# Tuning a helical minibinder against a truncated hemoglobin

The starting design is a 68-residue minibinder with three helices. Its first helix lies along the target, a group 1 truncated hemoglobin from an Oxalobacteraceae bacterium, while the other two add supporting contacts. All structures and binding effects here are computed, not measured, and may be mistaken.

Target sequence: MPSAIEQTIFDQYGGIPVVTEIVRDFYKRVMRRPNLRRYFLNVDVDHLIQHQIAFVSIAMGRMPHHYVGRNMRAAHQGRGITGASFNLMLELLSDTLNAHGFAENDVLQVLANVSTYKSQIVER

Starting design: SNYFIDMIASFLFLVFLILYIRAEDSGSEEDKERAEKFRKEFEEFLEELAKDNPYAKQLLNILRAMQQ

Backbone model:
Amino acid sequence: MPSAIEQTIFDQYGGIPVVTEIVRDFYKRVMRRPNLRRYFLNVDVDHLIQHQIAFVSIAMGRMPHHYVGRNMRAAHQGRGITGASFNLMLELLSDTLNAHGFAENDVLQVLANVSTYKSQIVER
Amino acid sequence: SNYFIDMIASFLFLVFLILYIRAEDSGSEEDKERAEKFRKEFEEFLEELAKDNPYAKQLLNILRAMQQ
């Protein structure tokens, strides 16, 4: 399937359904660990997963065209972050991808994808 | 709270969990150092957000609890 390399990173991972399955399976494994499960007793894990899948879509080159679910209005609520905090976020993301063996070009593409949303995130 | 900010914080929290679990499972000093470096930087990020963002405050509380 040589054409998969010519598509976004998101398409290489099988799109939203596959990403959703991976994240949900990850949390099933987290909840089987008593030393971790205790920290999530008061956490709406489904809400957390929804946010994580949405961000993965952005990072992999696909953003949901609308913010599905009840948080659509929240996209314009509250304050953004500083440019310094945005840079710290990019550094954290870059370090993570490098540590997990992502090719340099894939790392740069993820950072570029996230950076296209900078104006919606940074206010000061 | 800002939905974009909540998405970013949630993903970084997922990354932290992956690093934390890897360090516990491997026991290697390299994995432990990587997880701790990420945790310190992520905590700094969350502390700034938590000033105005209850969701970020919740994640920060979890992160700090896991340190102990």

The binder's first helix meets a largely hydrophobic surface that includes target Phe26, Phe40, Phe55 and Met89, and its Asp25 forms a salt bridge with target Arg33. The second helix rests against target Leu88 and Leu92, and the third reaches target Tyr39 and His47. Each step mutates the working design, meaning the best so far, and is compared with it.

## Step 1: Leu17Phe

The predicted effect of Leu17Phe is strongly unfavorable for binding. Binder Leu17 nestles among target Phe26, Tyr27 and Phe40, whereas the mutant cannot be placed reliably on the target. Both side chains are hydrophobic, so the larger, rigid ring may simply not fit. Leucine stays.

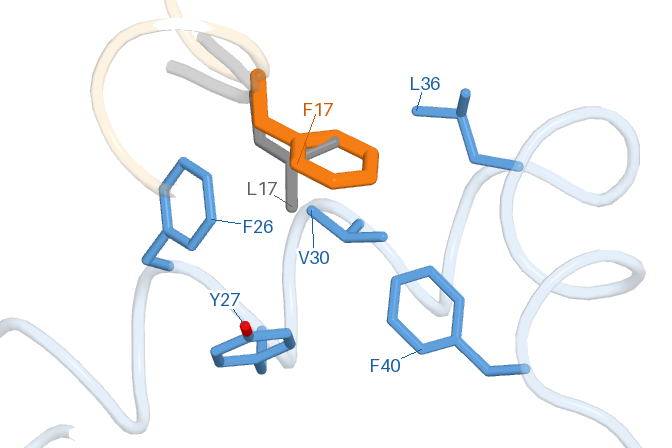
Leu17Phe among target Phe26, Tyr27 and Phe40, with the old side chain gray, the new one orange and target residues blue. These views use one predicted model apiece and draw its polar contacts as dashes; the text counts only contacts that most of the models share.

## Step 2: Asp25Asn/Glu44Asp

With Asp25Asn/Glu44Asp, the binder is predicted to rank below the working design. Asparagine removes the charge that pairs with target Arg33, and aspartate shortens a side chain touching target Leu88. The variant's placement is uncertain, and either mutation could be responsible. Both are dropped.

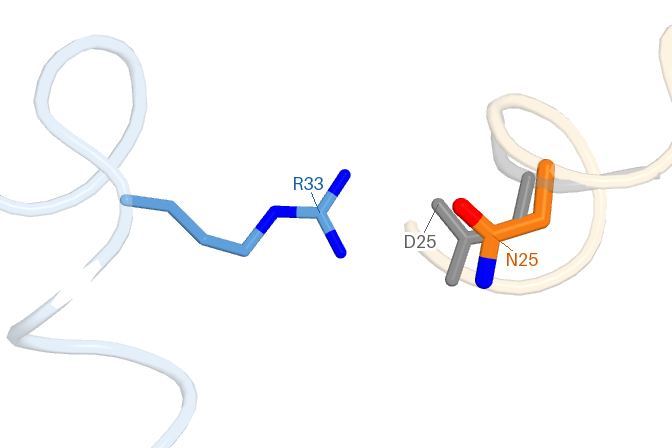
Asp25Asn beside target Arg33.

## Step 3: Arg34Met/Phe38Met

Carrying Arg34Met/Phe38Met, the binder forms a weaker modelled interaction than the working design. Binder Met34 settles against target Ala99, which arginine only grazes, and Met38 keeps phenylalanine's contact with target Leu92. Losses elsewhere may matter more, including a backbone hydrogen bond between binder Ala65 and target Tyr39. Neither mutation is kept.

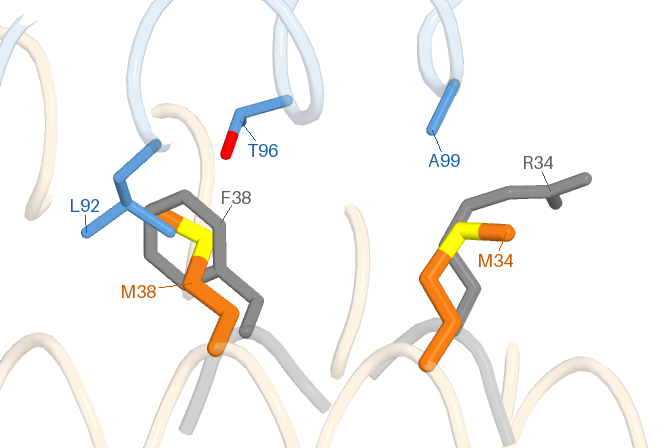
Arg34Met/Phe38Met near target Leu92, Thr96 and Ala99.

## Step 4: Phe13Ser

The Phe13Ser variant is expected to bind much less strongly. Binder Phe13 lies against target Phe40 and Leu48, and with serine no dependable binding arrangement emerges. A small polar side chain probably cannot cover this greasy patch, and phenylalanine stays.

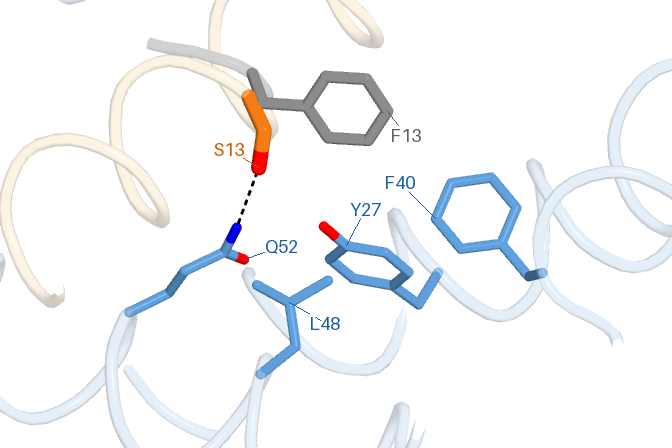
Phe13Ser near target Tyr27, Phe40, Leu48 and Gln52.

## Step 5: Phe42Tyr

For Phe42Tyr, the computed effect on binding is favorable. Binder Phe42 only brushes target Leu92, and tyrosine makes no consistent target contact, so the contacts do not explain the gain. Phe42Tyr joins the working design.

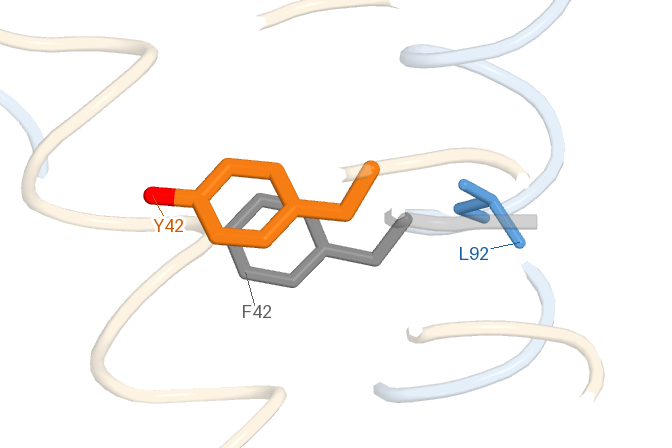
Phe42Tyr with target Leu92.

## Step 6: Phe4Trp/Ile8Phe

With Phe4Trp/Ile8Phe, predicted binding rises above that of the working design. Binder Trp4 keeps contact with target Ile58 and Tyr117 but gives up Met72, Gln120 and Ile121. Binder position 8 stays against target Phe55 while trading Ile121 for Met89. Larger aromatics may fill this hydrophobic region better, though their contributions cannot be separated here. Both carry forward.

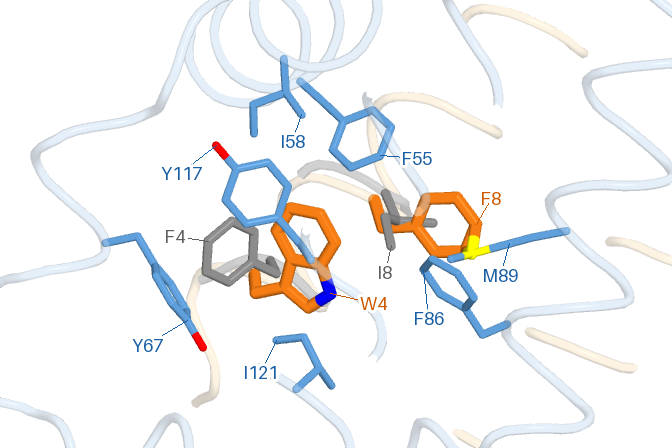
Phe4Trp/Ile8Phe among target Phe55, Ile58, Met89, Tyr117 and Ile121.

## Step 7: Phe8Val/Phe38Met

A binder carrying Phe8Val/Phe38Met is predicted to hold the target more weakly than the working design. Binder Val8 still reaches target Phe55 and Met89, with less bulk. Binder Met38 leaves target Leu92 and just skims Thr96, while binder Arg22 loses its hydrogen bond to target His100. Looser packing at either position could be the cause, and both phenylalanines stay.

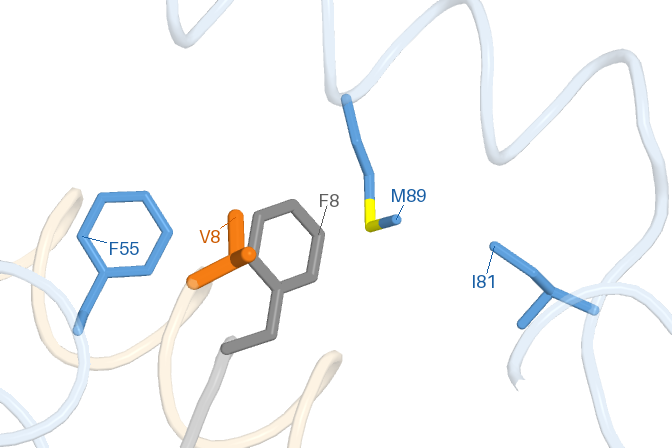
Phe8Val beside target Phe55, Ile81 and Met89.

## Step 8: Phe13Leu/Phe45Tyr

The Phe13Leu/Phe45Tyr variant is expected to bind about as strongly as the working design. Binder Leu13 keeps target Leu48 but loses Phe40. Binder position 45, previously without a stable partner, now hydrogen-bonds to target His76 and touches Ile81. Leucine may be hydrophobic enough for its site, or a loss and a gain may cancel. Neither is adopted.

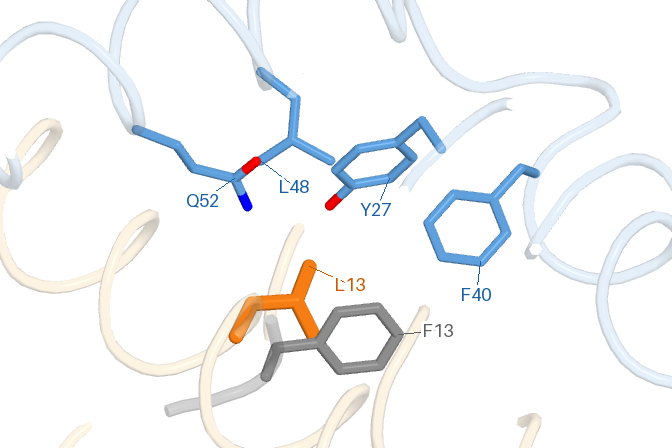
Phe13Leu near target Tyr27, Phe40, Leu48 and Gln52.

## Step 9: Leu17Arg/Phe45Leu

Leu17Arg/Phe45Leu comes out as highly unfavorable for predicted binding. Binder Leu17 sits against target Phe26 and Tyr27, binder Phe45 has no lasting contact, and the mutant yields no trustworthy complex. A long, charged arginine in an aromatic pocket seems the likelier problem, although it is not tested alone. The pair is discarded.

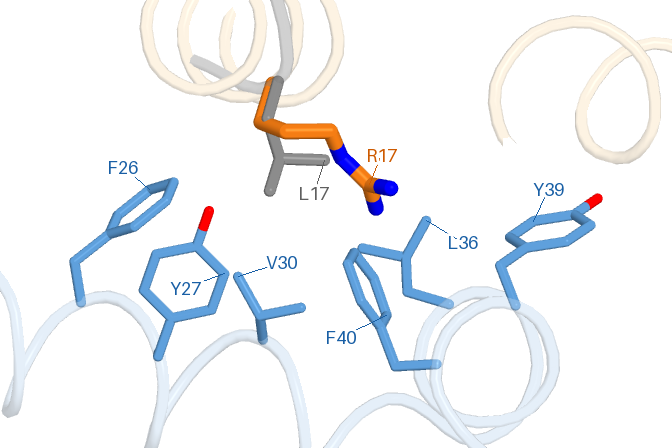
Leu17Arg, overlaid on the earlier design's pose, among target Phe26, Tyr27 and Phe40.

## Step 10: Leu14Phe/Lys37Asn

With Leu14Phe/Lys37Asn, the binder falls far below the working design in predicted binding. Binder Phe14 touches target Phe26 and Gln52 just as leucine does, while binder Asn37 loses lysine's marginal contact with target Asp95. Packing against target Thr96 and Ala99 also disappears. Crowding by the ring is plausible, but the contacts hardly explain so large a drop. Neither mutation stays.

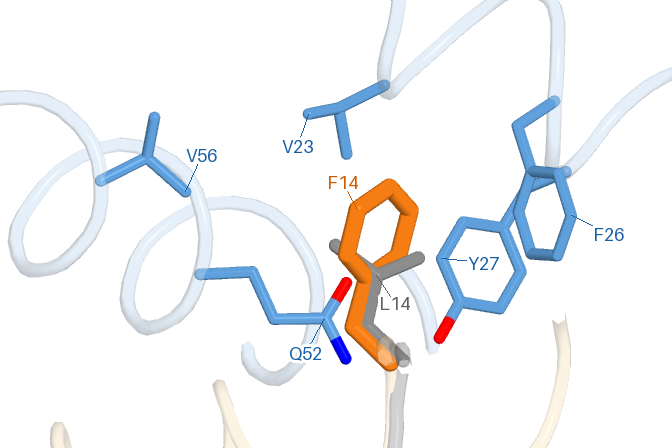
Leu14Phe among target Phe26, Tyr27, Gln52 and Val56.

## Step 11: Phe38Trp

Carrying Phe38Trp, the binder roughly matches the working design's computed interaction. The larger ring keeps target Leu92 and adds Met89 and Leu93, while binder Val15 loses target Thr96. The wider reach brings no clear benefit, so phenylalanine remains.

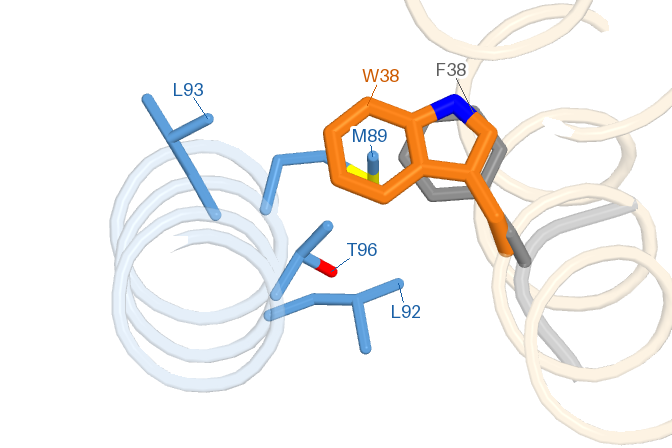
Phe38Trp near target Met89, Leu92, Leu93 and Thr96.

## Step 12: Glu41Gln

The Glu41Gln variant is predicted to bind about as well as the working design. Glutamine retains glutamate's contact with target Leu92 and adds Leu88 and Met89. The negative charge seems dispensable in this arrangement, but the mutation is not carried forward.

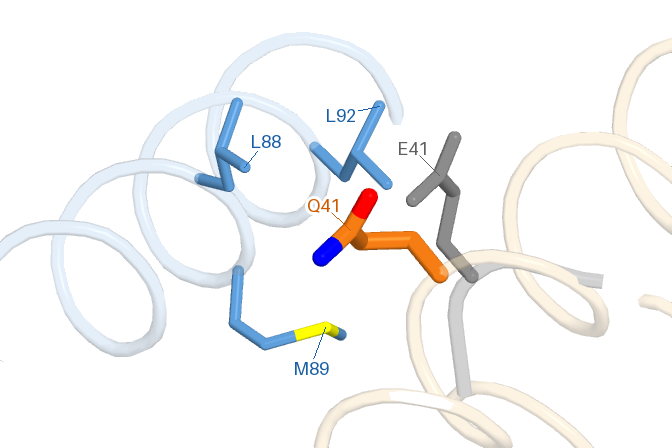
Glu41Gln beside target Leu88, Met89 and Leu92.

## Step 13: Leu19Gln/Arg34Phe

The modelled effect of Leu19Gln/Arg34Phe is roughly neutral for binding. Binder Gln19 preserves leucine's contact with target Thr96 and adds a hydrogen bond to it. Binder Phe34 extends arginine's footprint from target Ala99 to Asp95 and Thr96. The new bond may only repay the cost of shedding water. The working design is unchanged.

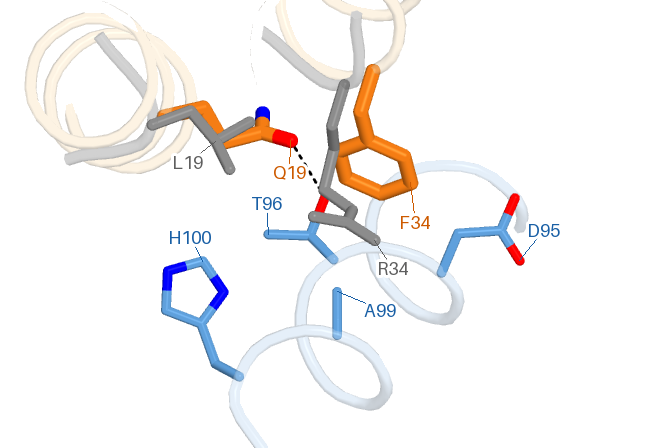
Leu19Gln/Arg34Phe near target Asp95, Thr96, Ala99 and His100.

## Step 14: Asp25Glu

With Asp25Glu, the binder is expected to rank alongside the working design. Either acid forms the salt bridge with target Arg33, suggesting that this site tolerates extra length when the charge is preserved. Aspartate stays.

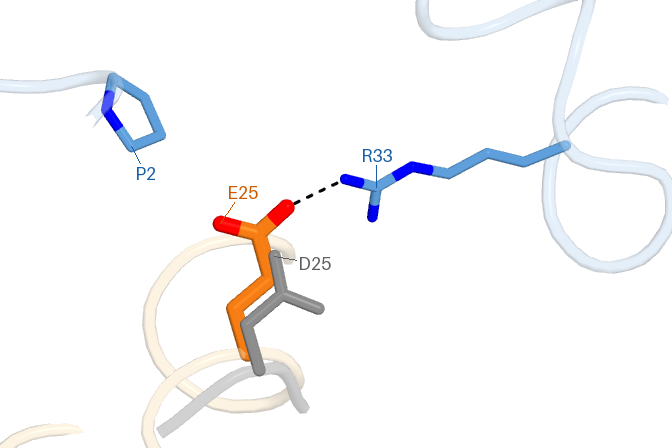
Asp25Glu with target Pro2 and Arg33.

## Step 15: Ile5Thr/Phe11Met

Carrying Ile5Thr/Phe11Met, the binder makes a stronger predicted interaction than the working design. Binder position 5 exchanges packing against target Ile81 for a hydrogen bond to the backbone of target Ala75. Binder Met11 keeps target Phe55 and swaps Val56 and Leu93 for Met89.

The whole binder also shifts, bringing its Trp4 to target Val68 and its Leu12 to target Ile81. Flexible methionine and a new polar anchor may together allow a better fit, though neither is tested alone. Both are kept.

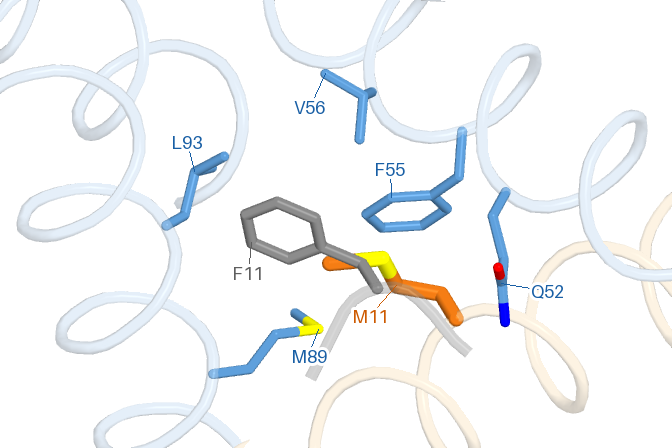
Phe11Met among target Phe55, Val56, Met89 and Leu93.

## Step 16: Thr5Lys/Leu14Gln

The Thr5Lys/Leu14Gln variant is predicted to bind far less strongly. Binder Lys5 touches target Ala75 but lacks threonine's hydrogen bond. Binder Gln14 still meets target Phe26 and Gln52, while binder Ile21 slips off that phenylalanine. The lost bond and a polar amide in place of leucine could each be costly. Both mutations are dropped.

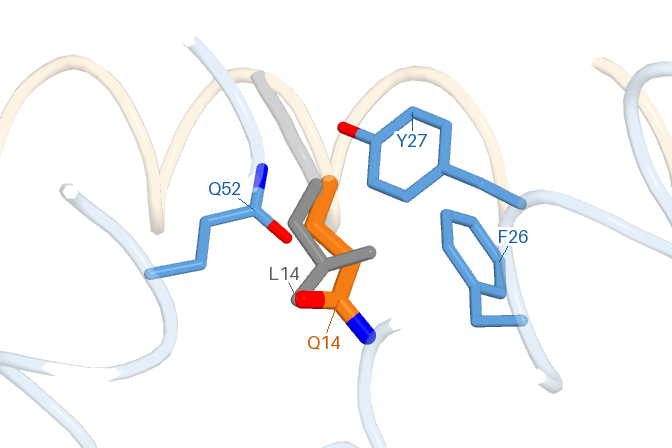
Leu14Gln beside target Phe26, Tyr27 and Gln52.

## The final design

The best design carries Phe4Trp/Ile5Thr/Ile8Phe/Phe11Met/Phe42Tyr. It ranks far above the start in predicted binding, and its interface is modelled with confidence.

Final sequence: SNYWTDMFASMLFLVFLILYIRAEDSGSEEDKERAEKFRKEYEEFLEELAKDNPYAKQLLNILRAMQQ

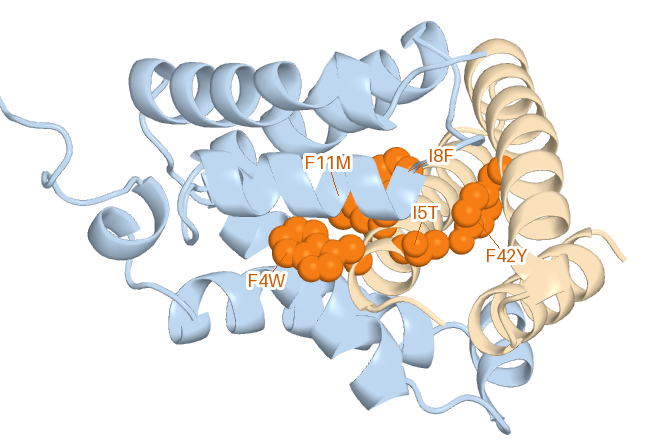
The final complex, with the target pale blue, the binder pale orange and side chains that differ from the start as orange spheres.

## What this target wants from a binder

The predictions favor a hydrophobic first helix with closely fitted side chains. At its center, they prefer leucine at binder positions 14 and 17, against target Phe26, and a sizable hydrophobic residue at binder position 13, against target Leu48. The evidence is most direct for positions 13 and 17, each mutated alone.

Near the binder's N-terminus, the favored changes come in pairs. Trp4 and Phe8 supply aromatic bulk against target Ile58 and Phe55. Binder Thr5 and Met11 offer a hydrogen bond to target Ala75 and flexible packing against target Phe55 and Met89. Farther along, either acid at binder position 25 suits target Arg33, phenylalanine or tryptophan serves at binder position 38, and binder Tyr42 is favored for reasons that remain unclear.

The predictions argue against phenylalanine at binder position 17 and serine at 13. Less certainly, because the evidence comes from paired mutations, they also discourage a charge at 17, a bulkier or polar residue at 14, methionine at 38 and loss of the acid at 25.